The target is dihydroneopterin aldolase from an Opitutae bacterium, and the starting design is a 71-residue minibinder.

Target sequence: MPLQKGLKSSAFMMFQKPRKPSKSQRNSQLMLKVSRKKHMGKILLEGIEVMVRIGLLEEELYAPQDLLLSVEIEHDFSKITETDEVEDGIDYRNIVDHTRDFSQAYDGKTLEKYASLLAEDLKGKFGAQRVRLSVDKPRYVKKLGLRQIRVEVEC

Starting design: MRPRRDALDPKTPAELRAFAREIKRLLRRAHARGAISDDALRRQIEQTDENLRRGSRDLIRDALALLRARQ

The predicted pose of the binder on its target:
Amino acid sequence: MPLQKGLKSSAFMMFQKPRKPSKSQRNSQLMLKVSRKKHMGKILLEGIEVMVRIGLLEEELYAPQDLLLSVEIEHDFSKITETDEVEDGIDYRNIVDHTRDFSQAYDGKTLEKYASLLAEDLKGKFGAQRVRLSVDKPRYVKKLGLRQIRVEVEC
Amino acid sequence: MRPRRDALDPKTPAELRAFAREIKRLLRRAHARGAISDDALRRQIEQTDENLRRGSRDLIRDALALLRARQ
């Protein structure tokens, strides 16, 4: 019989045979097994402010508009948690810098296209398993009587 | 010609104000030549003033770079 460590009576445990885990213990073991097999994690960057030439009117391409972005990147953390080396994960500064670079180079009309193209670009650039991108345009929605316009994409 | 090299980071409040002033100058120029409407000029001035009030360095830097690229 294997020896047991713990606060629960050691002498009493000498008479106990290995038991099947309870429902609670099985649930805990399943969660640990899932965690070990899939070290998927999420990096969430909220409040990335960008300037972008975007809009249906030609004049909007002359005068850039600010947008507020939130980026969620799902990525396998297994390597970086093993090595603790930054190059084995994703540097947050690179996500922010690339998002701004993409926005500086962008010309287009709709938020939906901007968000979709940026999300796909981030996914490919950083080797992410999933990217969720939220684009807010709160400053200019008062004419529509709204508090917020948000476009959200996932790829 | 890379717009990012023309938009050095403003480091002080005085530099930030100088960047905002240049943004407004370029916008007024675009307006005077008919490239943007009265309403677009007003919106962009308001945007610039709000970003200056908030101290949004990255937005002010990037706005100036984008406007200079249109020169």

All structures and outcomes here are computed, so every effect on binding is a prediction. The binder rests mainly on its second and third helices. Helix 3 lies across target M51 and P64, helix 2 makes polar contacts with the target's backbone and R139, and the loop before helix 2 meets target E59 and Y62. Mutations always refer to the binder, and the starting design is our first running best.

## Mutant 1

Problem: Binder R33, in helix 1, grazes target Y62. Is R33K predicted to hurt or help binding?

Solution: Neither, so R33 stays. Lysine finds no lasting contact, but there was probably little to lose.

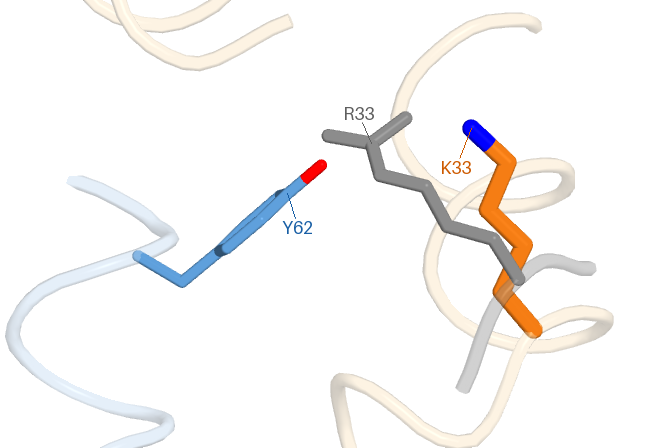
R33K beside target Y62, with the old side chain gray, the new one orange and target residues blue. In every panel, a dashed line is a polar contact in that particular model; the description keeps to bonds found in a majority of the models.

## Mutant 2

Problem: In helix 2, E50 rests against target R139, while R54 sits near that arginine and forms a salt bridge with target E49. Is E50K+R54Q a predicted upgrade or downgrade?

Solution: A large downgrade, with no reliable bound arrangement. Putting a positive charge beside target R139 and removing a salt bridge could each contribute.

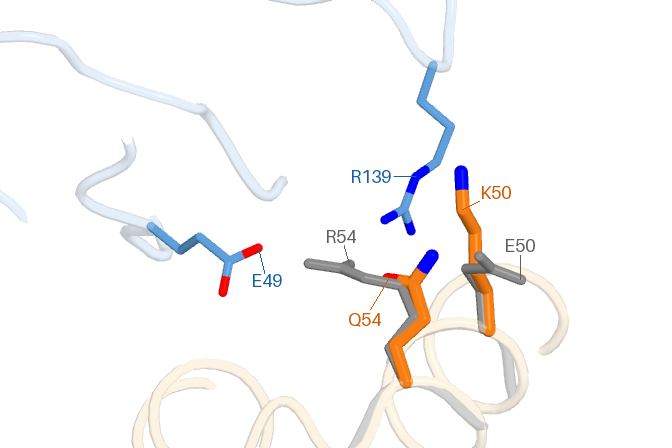
E50K+R54Q overlaid on the earlier pose, with target E49 and R139.

## Mutant 3

Problem: L66, in helix 3, packs against target M51, R53, P64 and Q104 and makes a backbone hydrogen bond with that R53. Is modelled binding worse or better with L66M?

Solution: Better, and L66M joins the running best. Methionine keeps those contacts and adds target V52, while binder L67 gains target Y62 and A63. A flexible, unbranched chain probably fits this site more closely.

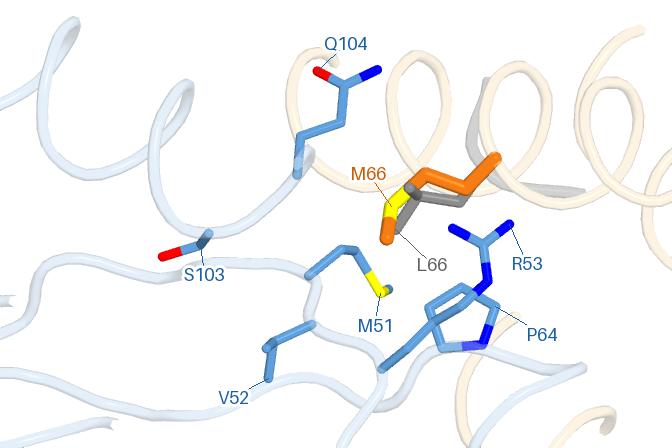
L66M among target M51, V52, R53, P64 and Q104.

## Mutant 4

Problem: S56, in the loop before helix 3, only brushes target E49. Would swapping the running best for S56N improve predicted binding?

Solution: No, it is a setback. Asparagine gains a hydrogen bond to target E49, so the contacts do not explain the loss.

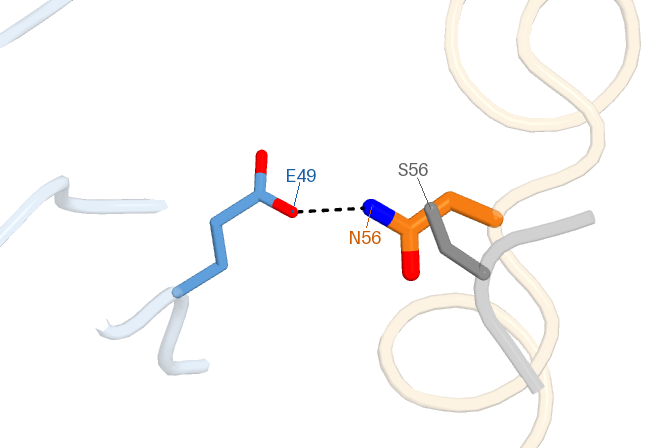
S56N beside target E49.

## Mutant 5

Problem: In helix 3, L59 covers target E49, V50 and M51, and L67 covers target Y62, A63 and P64. Should we expect binding to get worse or better with L59Q+L67E?

Solution: Much worse, most likely, as no convincing complex emerges. Both mutations put polar groups where leucines were packed, and we cannot divide the blame.

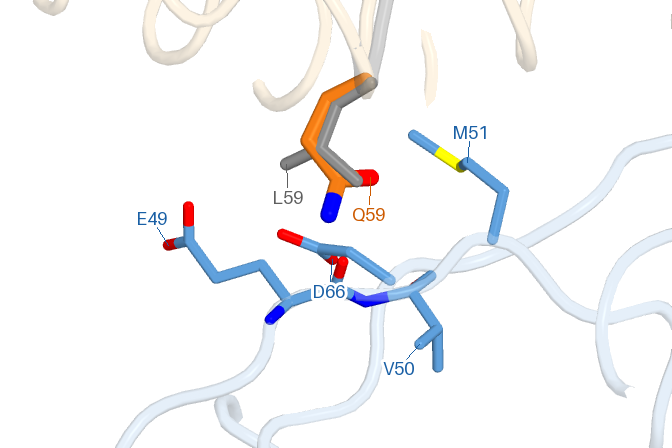
L59Q overlaid on the earlier pose, with target E49, V50, M51 and D66.

## Mutant 6

Problem: D62 and A63, neighbours in helix 3, both touch target M51. Does D62Y+A63L weaken or strengthen computed binding?

Solution: It weakens it greatly. The tyrosine adds target R100 and Q104, and the leucine adds target P64. However, binder Q47 loses its hydrogen bond to the backbone of P64, and binder M66 loses target V52. Added bulk may be shifting the helices.

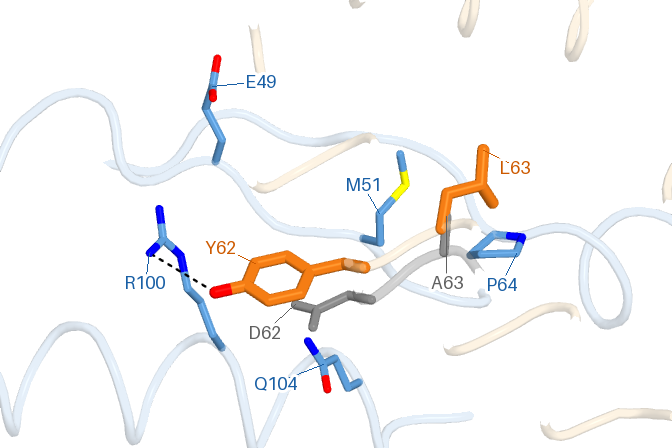
D62Y+A63L with target M51, P64, R100 and Q104.

## Mutant 7

Problem: Binder L67 lies on target Y62, A63 and P64. Is L67R predicted to hurt or help?

Solution: It hurts badly, leaving the binder without a dependable placement. This largely nonpolar patch probably accommodates a charge poorly.

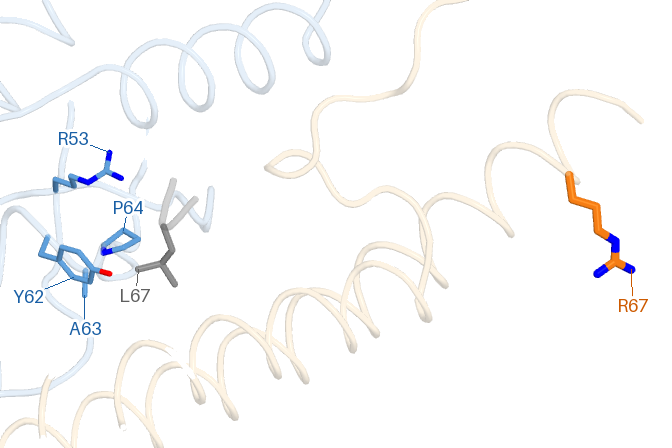
L67R overlaid on the earlier pose, with target R53, Y62, A63 and P64.

## Mutant 8

Problem: Alanine would give that same leucine's place over target Y62, A63 and P64 to a small, uncharged side chain. Is L67A a predicted upgrade or downgrade?

Solution: A steep downgrade. Alanine loses all three contacts and only skims target R53. The position seems to need enough hydrophobic bulk to reach the patch.

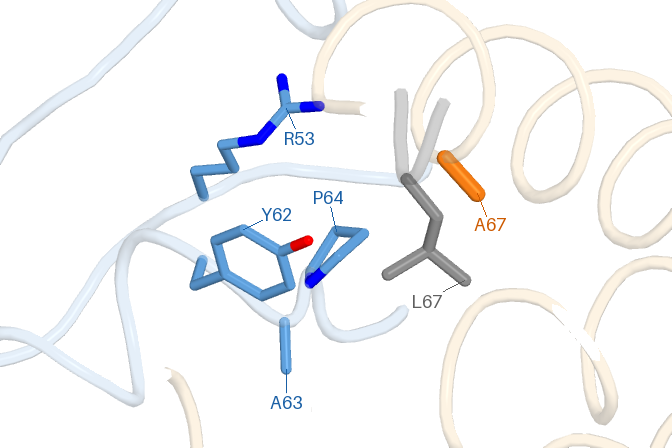
L67A with target R53, Y62, A63 and P64.

## Mutant 9

Problem: Binder M66 nestles among target M51, V52, R53, P64 and Q104. Is modelled binding worse or better with M66F?

Solution: Far worse, with no trustworthy bound structure. Since leucine and methionine both fit, the rigid ring is probably the wrong shape.

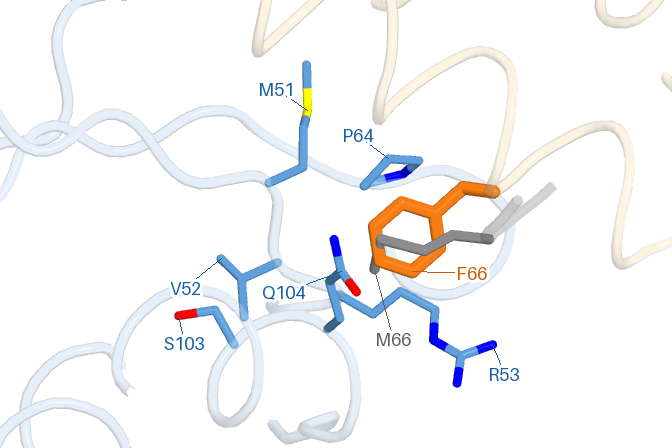
M66F with target M51, V52, R53, P64 and Q104.

## Mutant 10

Problem: Binder L59 packs along the target strand at E49, V50 and M51. Would swapping the running best for L59D improve predicted binding?

Solution: No, it is a major setback, and the binder's position becomes uncertain. Aspartate likely gives up hydrophobic packing while bringing negative charge near target E49 and D66.

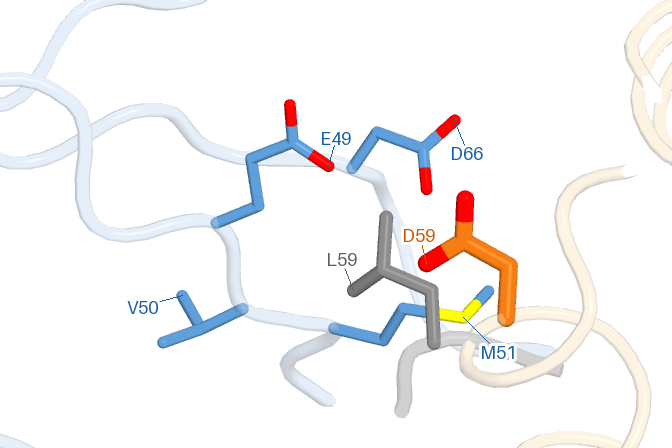
L59D overlaid on the earlier pose, with target E49, V50, M51 and D66.

## Mutant 11

Problem: Binder A63 sets its methyl group against target M51. Should we expect binding to get worse or better with A63F?

Solution: Much worse, most likely. The ring reaches target P64, but binder Q47 and M66 lose the same contacts as with D62Y+A63L. That shared pattern suggests binder position 63 has little spare room.

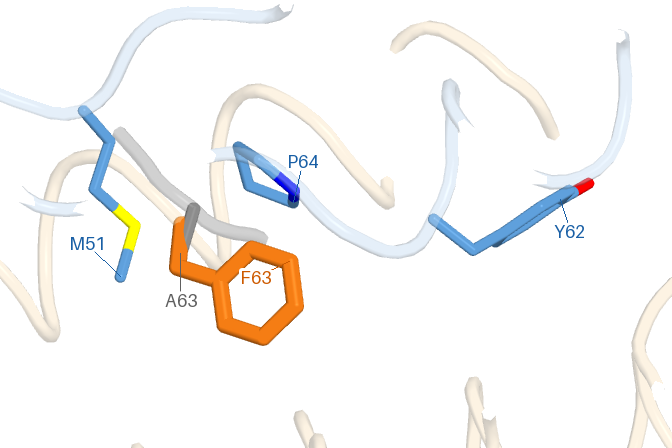
A63F with target M51, Y62 and P64.

## Mutant 12

Problem: In the running best, R33 hydrogen-bonds to target Y62 and L59 covers target E49, V50 and M51. Does R33I+L59G weaken or strengthen computed binding?

Solution: It weakens it. Isoleucine holds no contact, glycine scarcely reaches target M51, and binder R70 loses a salt bridge to target D107. Lost packing is a plausible cause, though neither mutation is tested alone.

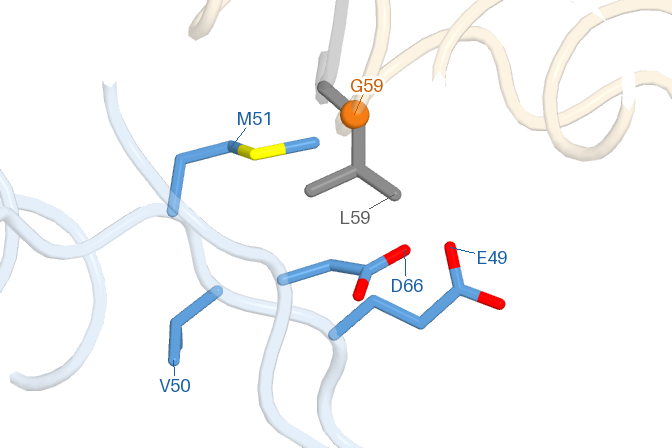
L59G with target E49, V50, M51 and D66.

## Mutant 13

Problem: R70, at the end of helix 3, hydrogen-bonds to the backbone of target L61, pairs with target D107 and packs against target R53 and Y62. Is R70Y predicted to hurt or help?

Solution: It hurts severely, and no credible complex forms. Arginine's reach and hydrogen bonding apparently outweigh the like charge of target R53.

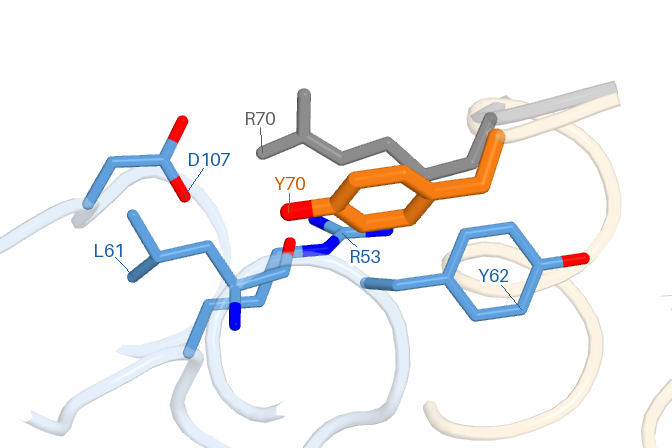
R70Y overlaid on the earlier pose, with target R53, L61, Y62 and D107.

## Mutant 14

Problem: In the running best, D62 packs only against target M51. Is D62W a predicted upgrade or downgrade?

Solution: An upgrade, and it is carried forward. Tryptophan spans target M51, R100 and Q104, and its broad face probably outweighs a few contacts lost by binder I36 and Q47. Tyrosine reached the same residues, which suggests that A63L was the liability in the earlier pair.

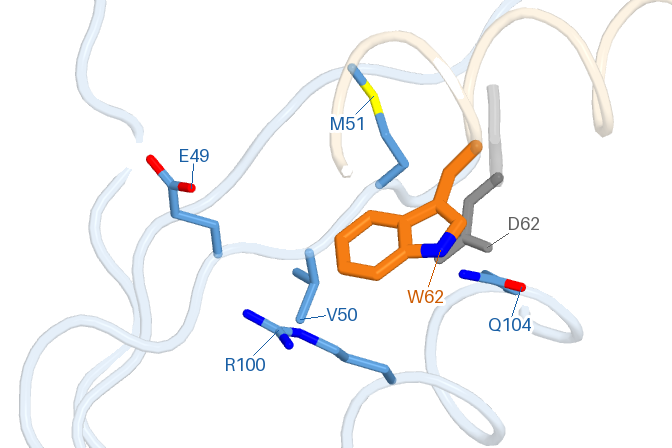
D62W with target M51, R100 and Q104.

## Mutant 15

Problem: In helix 2, A40 touches target E59, while the binder's own R53 has no persistent target contact. Is modelled binding worse or better with A40L+R53E?

Solution: Better, and both join the running best. Leucine packs against target E59 and E60, and binder R43 now rests on target Y140. The new glutamate makes no steady contact. Extra packing may explain the gain, but the charge reversal could matter too.

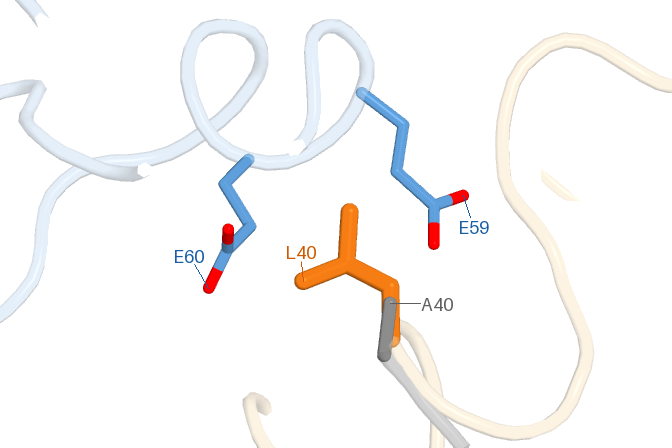
A40L with target E59 and E60.

## Mutant 16

Problem: Q44, in helix 2, touches target A63 and hydrogen-bonds to the backbone of target P64. Binder R70 bonds to the backbone of target L61 and packs on target Y62. Would swapping the running best for Q44I+R70M improve predicted binding?

Solution: No, it is a large setback, with no well-defined complex. Neither new side chain can supply those hydrogen bonds, and either loss could be responsible.

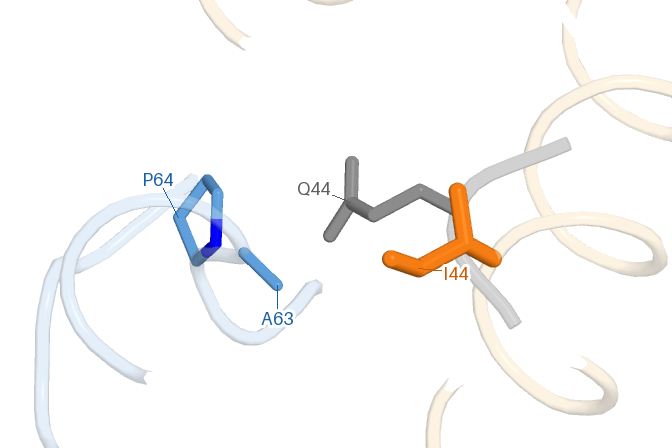
Q44I with target A63 and P64.

## What the target wants

The best design carries A40L+R53E+D62W+L66M. It is predicted to bind far better than the start, with a confidently modelled interface.

Final design: MRPRRDALDPKTPAELRAFAREIKRLLRRAHARGAISDDLLRRQIEQTDENLERGSRDLIRWALAMLRARQ

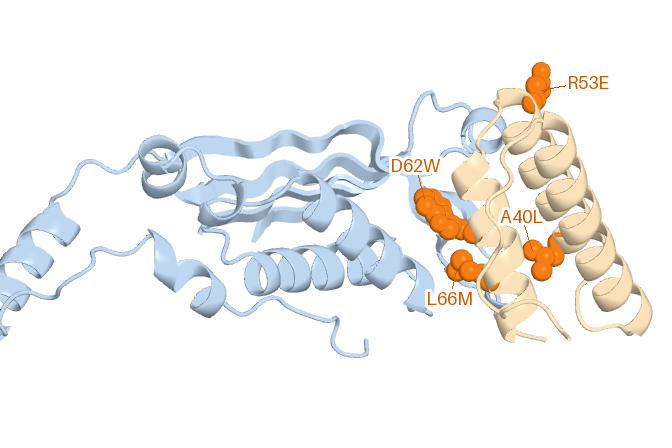
The final complex, with the target pale blue, the binder pale orange and the changed side chains as orange spheres.

The predictions favor a closely fitted hydrophobic face on binder helix 3: leucines at 59 and 67, tryptophan at 62, a small alanine at 63 and flexible methionine at 66. Together these cover target M51, the stretch from Y62 to P64, and R100 and Q104.

Around that core, they favor keeping binder R70 and, less certainly, Q44, which hydrogen-bond to the target's backbone. Binder E50 near target R139, R54 beside it, and L40 with E53 also look worth keeping, though each is tested only in a pair. The predictions argue against charged or tiny residues at binder 59 and 67, bulk at 63, asparagine at 56, and aromatic rings at 66 or 70.